Researcher: The target is a DNA-binding response regulator of the OmpR family from Nocardioides.

Target sequence: MVTPGRILVAERDPELLELVVPVLRLAGHRVTAARDGLQALGLWRNQPFDLVVLGMVLPRLTGLEVLHELRADAERTQSAVIMLSSLGTREEVRTAVLAGADEVLATPFTVQVLRTRVEELLAERALVGAST

Starting minibinder: MSLRERQKRRKEIFKRFKTPEEALKFLEEEAEKSGNEEMKEAIEEEKKYAPILGTSGKARMAAFVRMIEYFIEN

Predicted complex (target, then binder):
């Protein structure tokens, strides 16, 4: 069973957005897209998101800078974060995890893999909320 | 590891330190003692982000707790 979620997808590549956003929407999620880091952060601050899919390379604020800003806002309800790693190196994954990413997904990836990871994190997040 | 298990682990680590500075000192001492260059690099990178972003004490502590979990407790 799919747990519907409010998802922010922040990615500079419009072809990747055109691939990912419709698939997540068809799965029943409410998806908002951003193509740069400052836009993504502004959206996140102005409405609730259960999960953020966050590209590493974004204009104005990088993905890591956005992630640091999300996690620095200790008073706001936190989102689950999947970072899309372009290099996939151990160092890039370490940096993302230490900055507060819940999952790191190396590019290239299939849309189905991303959808699976999104839905797994949304389900786990719902269990944490119910247990609290 | 599930989100719930990570939150519980991190709360336990959090209790060991009263301030972010105590957690940072612990991390720096462990990195020096072990000679772990990867850990030293991670500490320096996090210190660069905190002043630039104006990160709160609570958020700084959370970042250091993630490092302790990653390098020492996990």
């Amino acid at each position: 069973m799919v747990t519907p979620g409010r998802i922010l997808v922040a990615e500079r590549d419009p072809e990747l957005l055109e691939l990912v956003v419709p698939v997540l929407r068809l799965a029943g999620h409410r998806v908002t897209a951003a193509r740069d880091g400052l836009q993504a952060l502004g959206l996140w601050r102005n409405q609730p998101f259960d999960l953020v899919v966050l590209g590493m390379v974004l204009p104005r604020l990088t993905g890591l800078e956005v992630l640091h800003e999300l996690r620095a806002d200790a008073e706001r309800t936190q989102s689950a974060v999947i970072m899309l790693s372009s290099l996939g190196t151990r160092e890039e994954v370490r940096t993302a995890v230490l900055a507060g990413a819940d999952e790191v997904l190396a590019t290239p990836f299939t849309v189905q893999v991303l959808r699976t990871r999104v839905e797994e994190l949304l389900a786990e997040r719902a269990l944490v909320g119910a247990s609290t | 590891m599930s989100l719930r298990e990570r939150q519980k682990r991190r709360k336990e680590i959090f209790k060991r330190f009263k301030t972010p500075e105590e957690a940072l000192k612990f991390l720096e001492e462990e990195a020096e003692k072990s000679g772990n260059e990867e850990m030293k690099e991670a500490i320096e990178e996090e210190k660069k982000y905190a002043p630039i972003l104006g990160t709160s004490g609570k958020a700084r502590m959370a970042a250091f707790v993630r490092m302790i979990e990653y390098f020492i407790e996990n």

Modeller: Every structure and every change in binding here is a computed prediction, not a measurement.

Researcher: What does the binder substitution M67I do?

Modeller: M67, in helix 4, rests against target L98. Isoleucine is expected to help, and this mutant becomes the reference. I67 only grazes L98, but binder L3 gains contact with target L121, and binder L53 with target E69. The shorter, branched side chain may let the whole binder settle more closely.

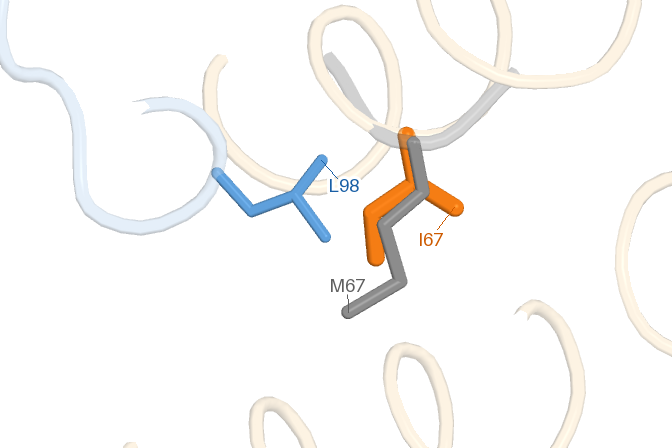
Binder M67I beside target L98, with the old side chain gray, the new one orange and the target blue. Only one of the repeated predictions is pictured each time, with dashes for its possible hydrogen bonds; the description keeps to bonds found in a majority of the models.

Researcher: What about T55I with R66A?

Modeller: Loop residue T55 touches target A72. R66, in helix 4, hydrogen-bonds to the backbone of target L98 and A99 and lies against G100, near the target's like-charged R71. The pair is expected to hurt badly, leaving no reliable bound pose. Alanine cannot supply those hydrogen bonds, a plausible cause, though T55I may contribute.

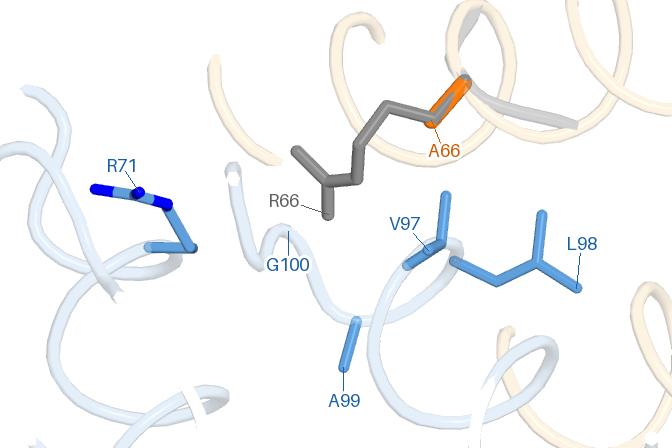
R66A laid onto the reference pose, near target R71 and V97 to G100.

Researcher: And K58Y with F71L?

Modeller: Both sit in helix 4, K58 against target A74 and F71 against target L98. Together they are expected to hurt severely. The binder's placement becomes uncertain. A bulky ring at 58 or reduced hydrophobic cover over L98 could be responsible.

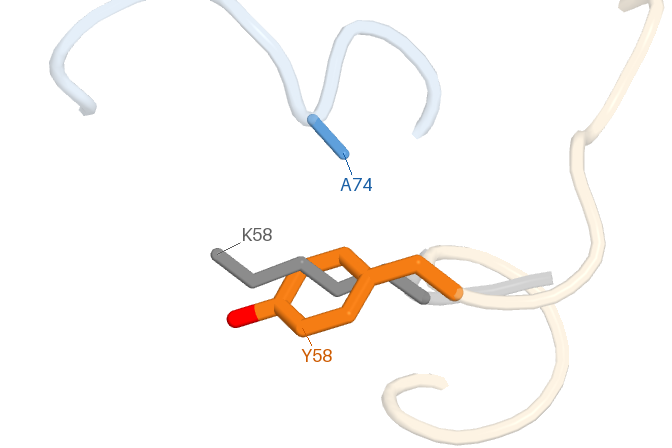
K58Y overlaid on the reference pose, beside target A74.

Researcher: How does E46A fare?

Modeller: E46, in helix 3, only brushes target H68. Alanine is expected to hurt a great deal, and no dependable pose emerges. So faint a contact does not explain the loss.

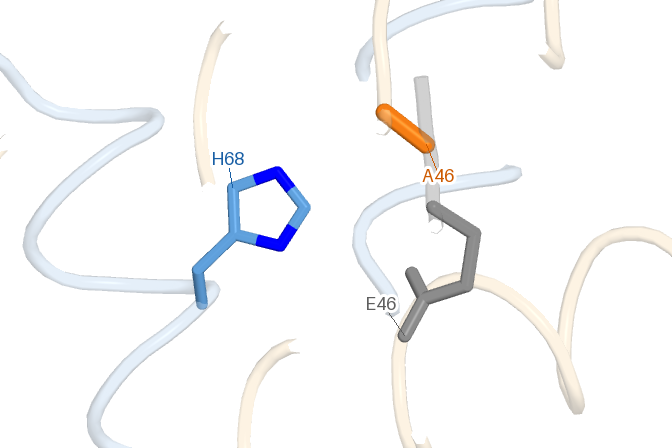
E46A near target H68.

Researcher: What happens with L3W and A59L?

Modeller: L3, in helix 1, nestles among target D102, L121, E124 and R125, while A59, in helix 4, meets target A72. This mutant is expected to hurt heavily. It has no clear docking position, perhaps because one or both larger side chains lack room.

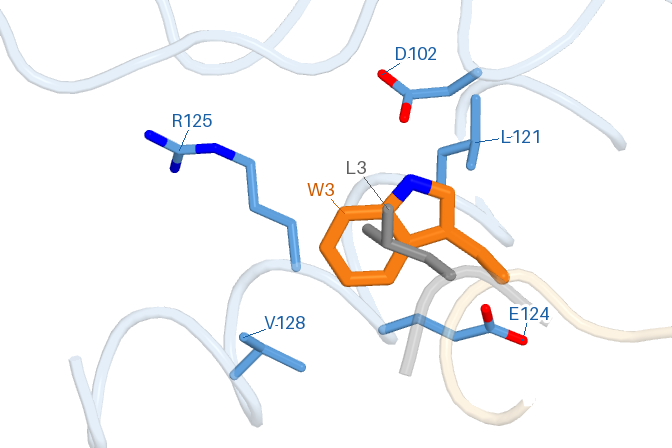
L3W among target D102, L121, E124, R125 and V128.

Researcher: What about I67L?

Modeller: The reference's I67 makes only glancing contact with target L98. Leucine is expected to hurt, and the pose becomes unreliable. Since isoleucine outperforms both its isomer leucine and methionine, branching next to the backbone may matter more here than hydrophobicity alone.

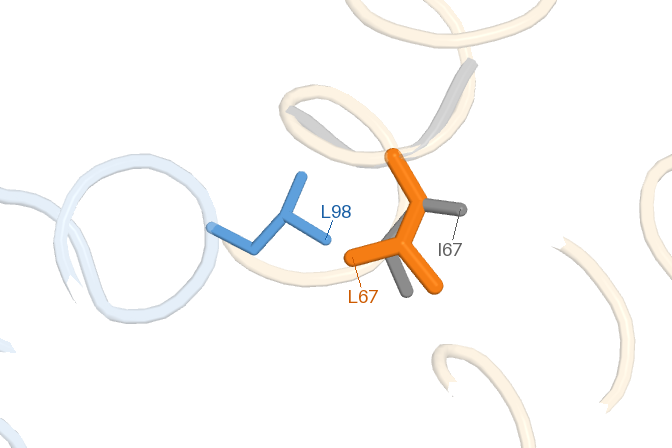
I67L beside target L98.

Researcher: And L3M with Y49E?

Modeller: L3 touches target D102, L121, E124 and R125, and Y49, in helix 3, leans on target H68. The combination is expected to hurt. No trustworthy pose is available, and either a more flexible chain at 3 or a new negative charge at 49 might be the cause.

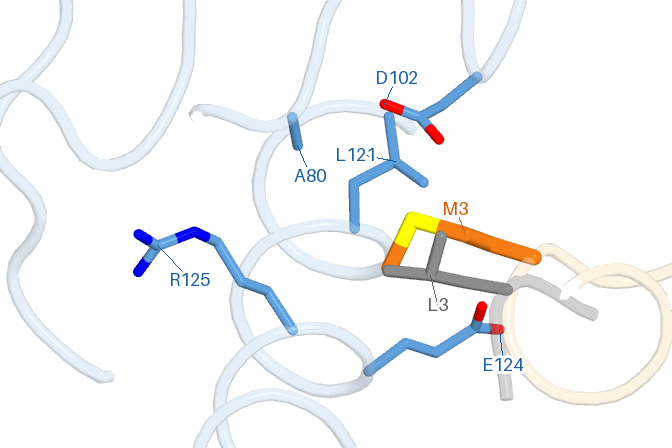
L3M with target A80, D102, L121, E124 and R125.

Researcher: How about Y49S with R66D?

Modeller: Y49 contacts target H68, and R66 bonds to the target backbone at L98 and A99. These substitutions are expected to hurt greatly, with no settled pose. Aspartate cannot donate hydrogen bonds to backbone carbonyls as arginine does. That fits the R66A mutant too, although neither isolates position 66.

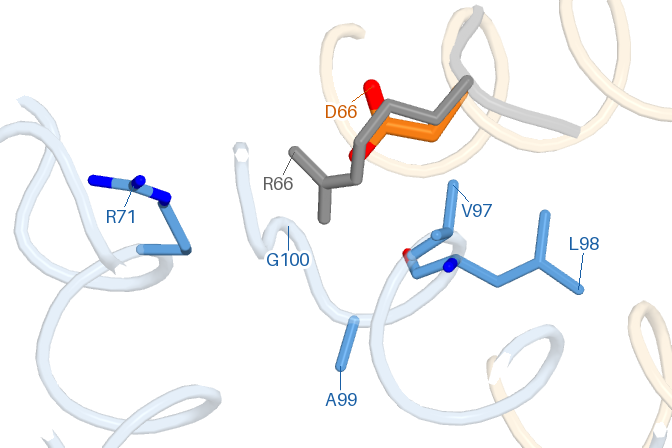
R66D laid onto the reference pose, near target R71 and V97 to G100.

Researcher: What do K40R and Y49N do?

Modeller: K40, in helix 3, has no lasting target contact, while Y49 lies against target H68. Predicted binding is essentially unchanged, so the reference stays. N49 still reaches H68, though binder L53 loses target E69 and A72. An aromatic ring at 49 appears dispensable.

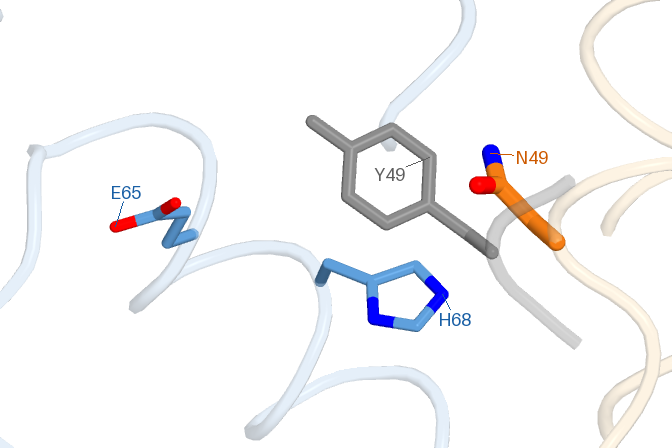
Y49N near target E65 and H68.

Researcher: And A59F?

Modeller: The methyl group of A59 sits against target A72. Phenylalanine is expected to hurt sharply, and the binder cannot be placed with confidence. The surfaces probably approach too closely for a ring, which would also fit the mutant containing A59L.

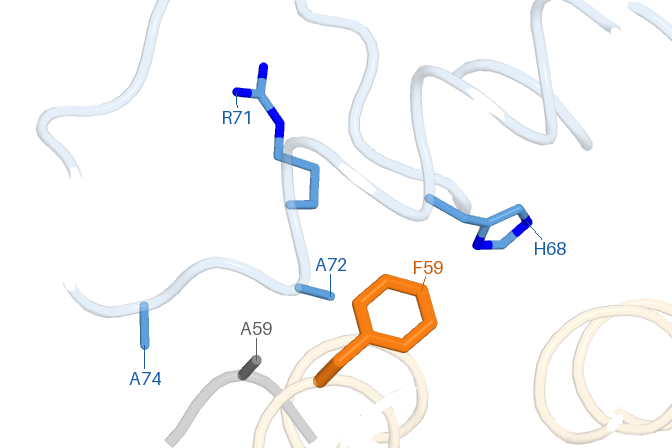
A59F with target H68, R71, A72 and A74.

Researcher: What about F14A with L53A?

Modeller: F14, in helix 1, makes no consistent target contact, whereas L53, in helix 3, covers target H68, E69 and A72. The pair is expected to help, and both enter the reference. Neither alanine holds a target contact, and binder T55 loses target A72, so the contacts do not explain the gain.

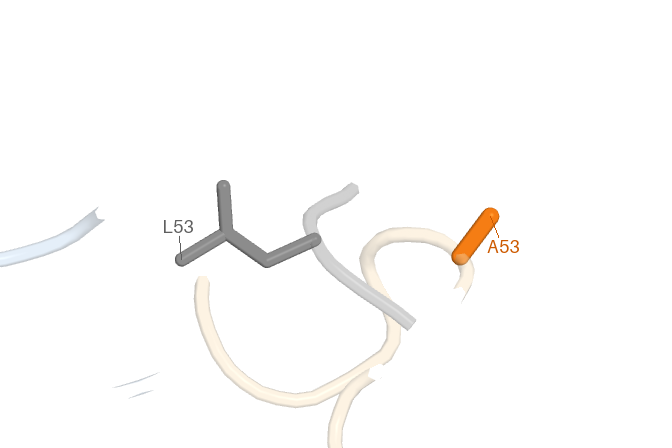
L53A, with the previous binder laid onto the new pose.

Researcher: How does Y49F compare?

Modeller: Y49 still rests on target H68. Removing its hydroxyl is expected to make little difference, and tyrosine stays. F49 keeps the same contact, suggesting that the hydroxyl adds little.

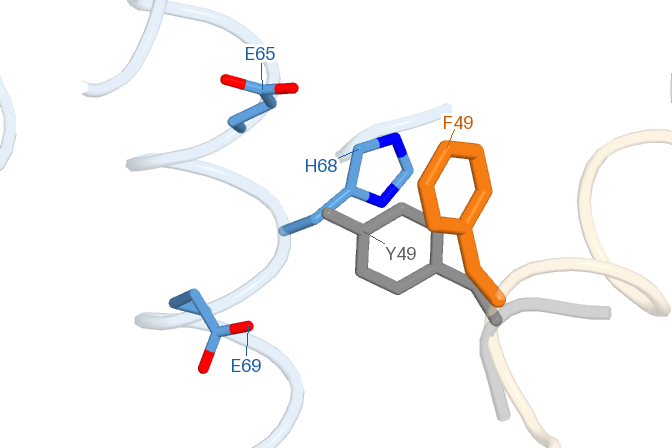
Y49F near target E65, H68 and E69.

Researcher: And P51K?

Modeller: P51 lies in helix 3 without a regular partner on the target. Lysine is expected to help and is carried forward. It has no such partner either, but binder T55 regains target A72, while binder K58 and F71 lose target A74 and L98, respectively. Proline lacks the backbone hydrogen used in helical bonding, so replacing it may improve the helix.

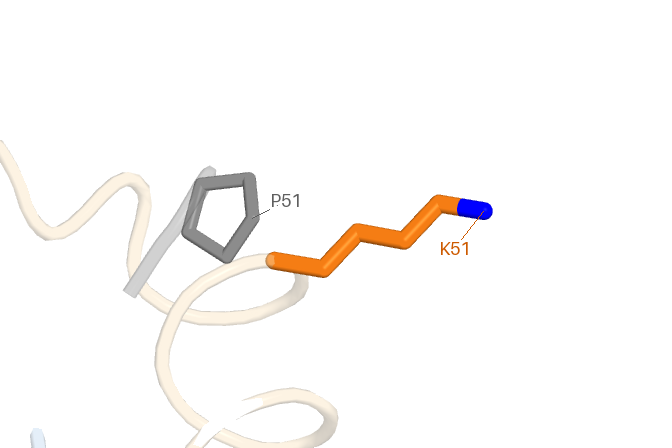
P51K, with no target residue close enough to draw.

Researcher: What happens with E38L and Y49Q?

Modeller: E38, in helix 3, forms salt bridges with target R90 and R94, and Y49 now touches target E65 and H68. This mutant is expected to hurt. L38 still touches R94 but cannot pair with its charge, Q49 keeps only H68, and binder L3 loses its backbone hydrogen bond to target E124. The missing salt bridges are a likely cause, though Y49Q may share the cost.

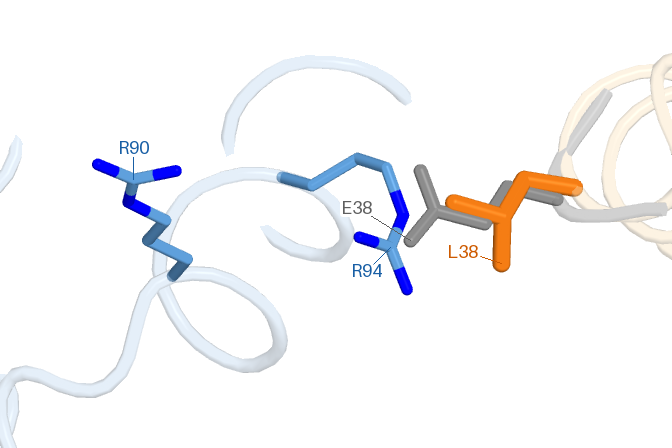
E38L beside target R90 and R94.

Researcher: What about A53L with F64L?

Modeller: A53 now touches target E69, and F64, in helix 4, has no persistent target contact. The two are expected to help, and both join the reference. The restored L53 spans target H68, E69 and A72, while L64 stays off the interface. Binder R66 comes near target R71, and binder L3 loses its backbone bond to target E124. Broader packing at 53 may contribute, but the earlier mutant that removed this leucine also improved, so F64L could matter as much.

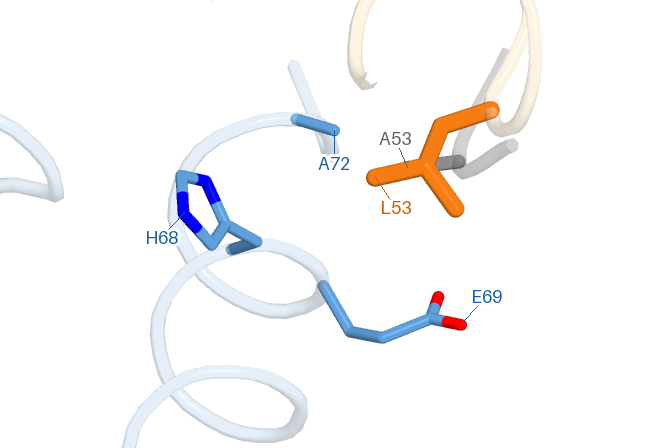
A53L with target H68, E69 and A72.

Researcher: And L53K?

Modeller: L53 lies across target H68, E69 and A72. Lysine is expected to hurt. It holds no target contact, even with the acidic E69, although binder K58 regains target A74 and binder R66 moves away from target R71. This patch seems to suit a nonpolar side chain better than a long, charged one.

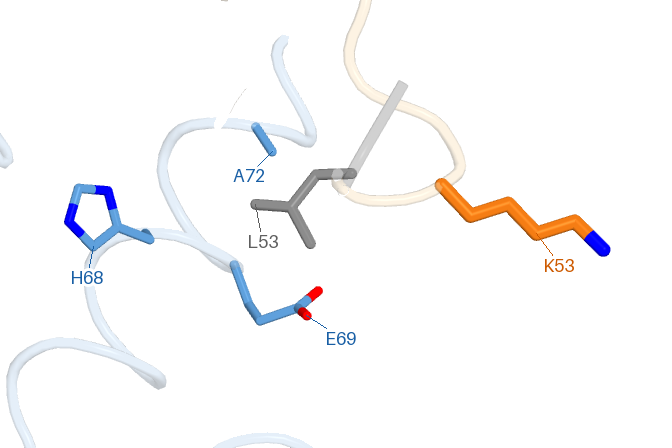
L53K near target H68, E69 and A72.

Researcher: How do R6M and Y70F fare?

Modeller: R6, in helix 1, hydrogen-bonds to the backbone of target D102. Y70, in helix 4, lies on target R94, V97 and L98. The pair is expected to hurt. F70 keeps those contacts, but M6 only skims D102. That points toward the lost arginine hydrogen bond, without ruling out a role for the tyrosine hydroxyl.

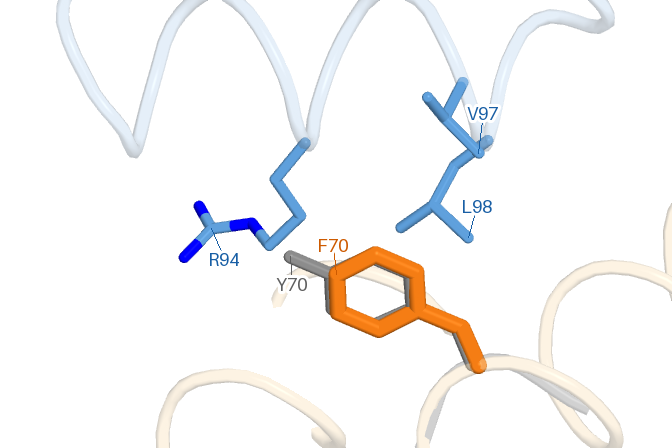
Y70F against target R94, V97 and L98.

Researcher: Which design comes out best overall?

Modeller: The reference reached with A53L and F64L. It differs from the start by F14A, P51K, F64L and M67I, has a confidently modelled interface, and is predicted to bind far better.

Final sequence: MSLRERQKRRKEIAKRFKTPEEALKFLEEEAEKSGNEEMKEAIEEEKKYAKILGTSGKARMAALVRIIEYFIEN

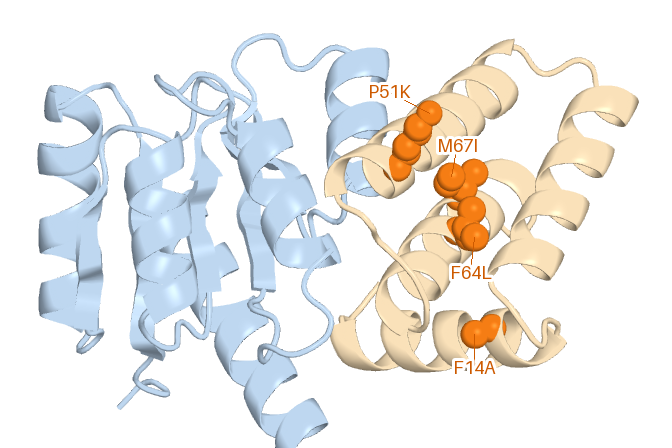
The final complex, with the target pale blue, the binder pale orange and side chains that differ from the start as orange spheres.

Researcher: What does this target want from a binder?

Modeller: The predictions favor hydrophobic cover over target V97 and L98, supplied by binder Y70 with F71 alongside, and acidic partners for target R94, supplied by binder E38 and E41. They also favor arginines at binder positions 6 and 66, donating hydrogen bonds to the target backbone at D102 and at L98 and A99. These preferences rest on modelled contacts and paired substitutions, so individual contributions remain uncertain.

Along the target helix bearing H68, E69 and A72, the favored binder has a nonpolar residue at 53 and a small alanine at 59, while position 49 tolerates phenylalanine and apparently asparagine. Leucine at binder position 3 appears to suit target E124 and R125. Positions with little direct contact count too: the predictions prefer isoleucine at 67, glutamate at 46 and lysine over proline at 51. They disfavor bulk at 59, lysine at 53, and mutants that give up the salt bridges at 38 or the backbone-binding arginines.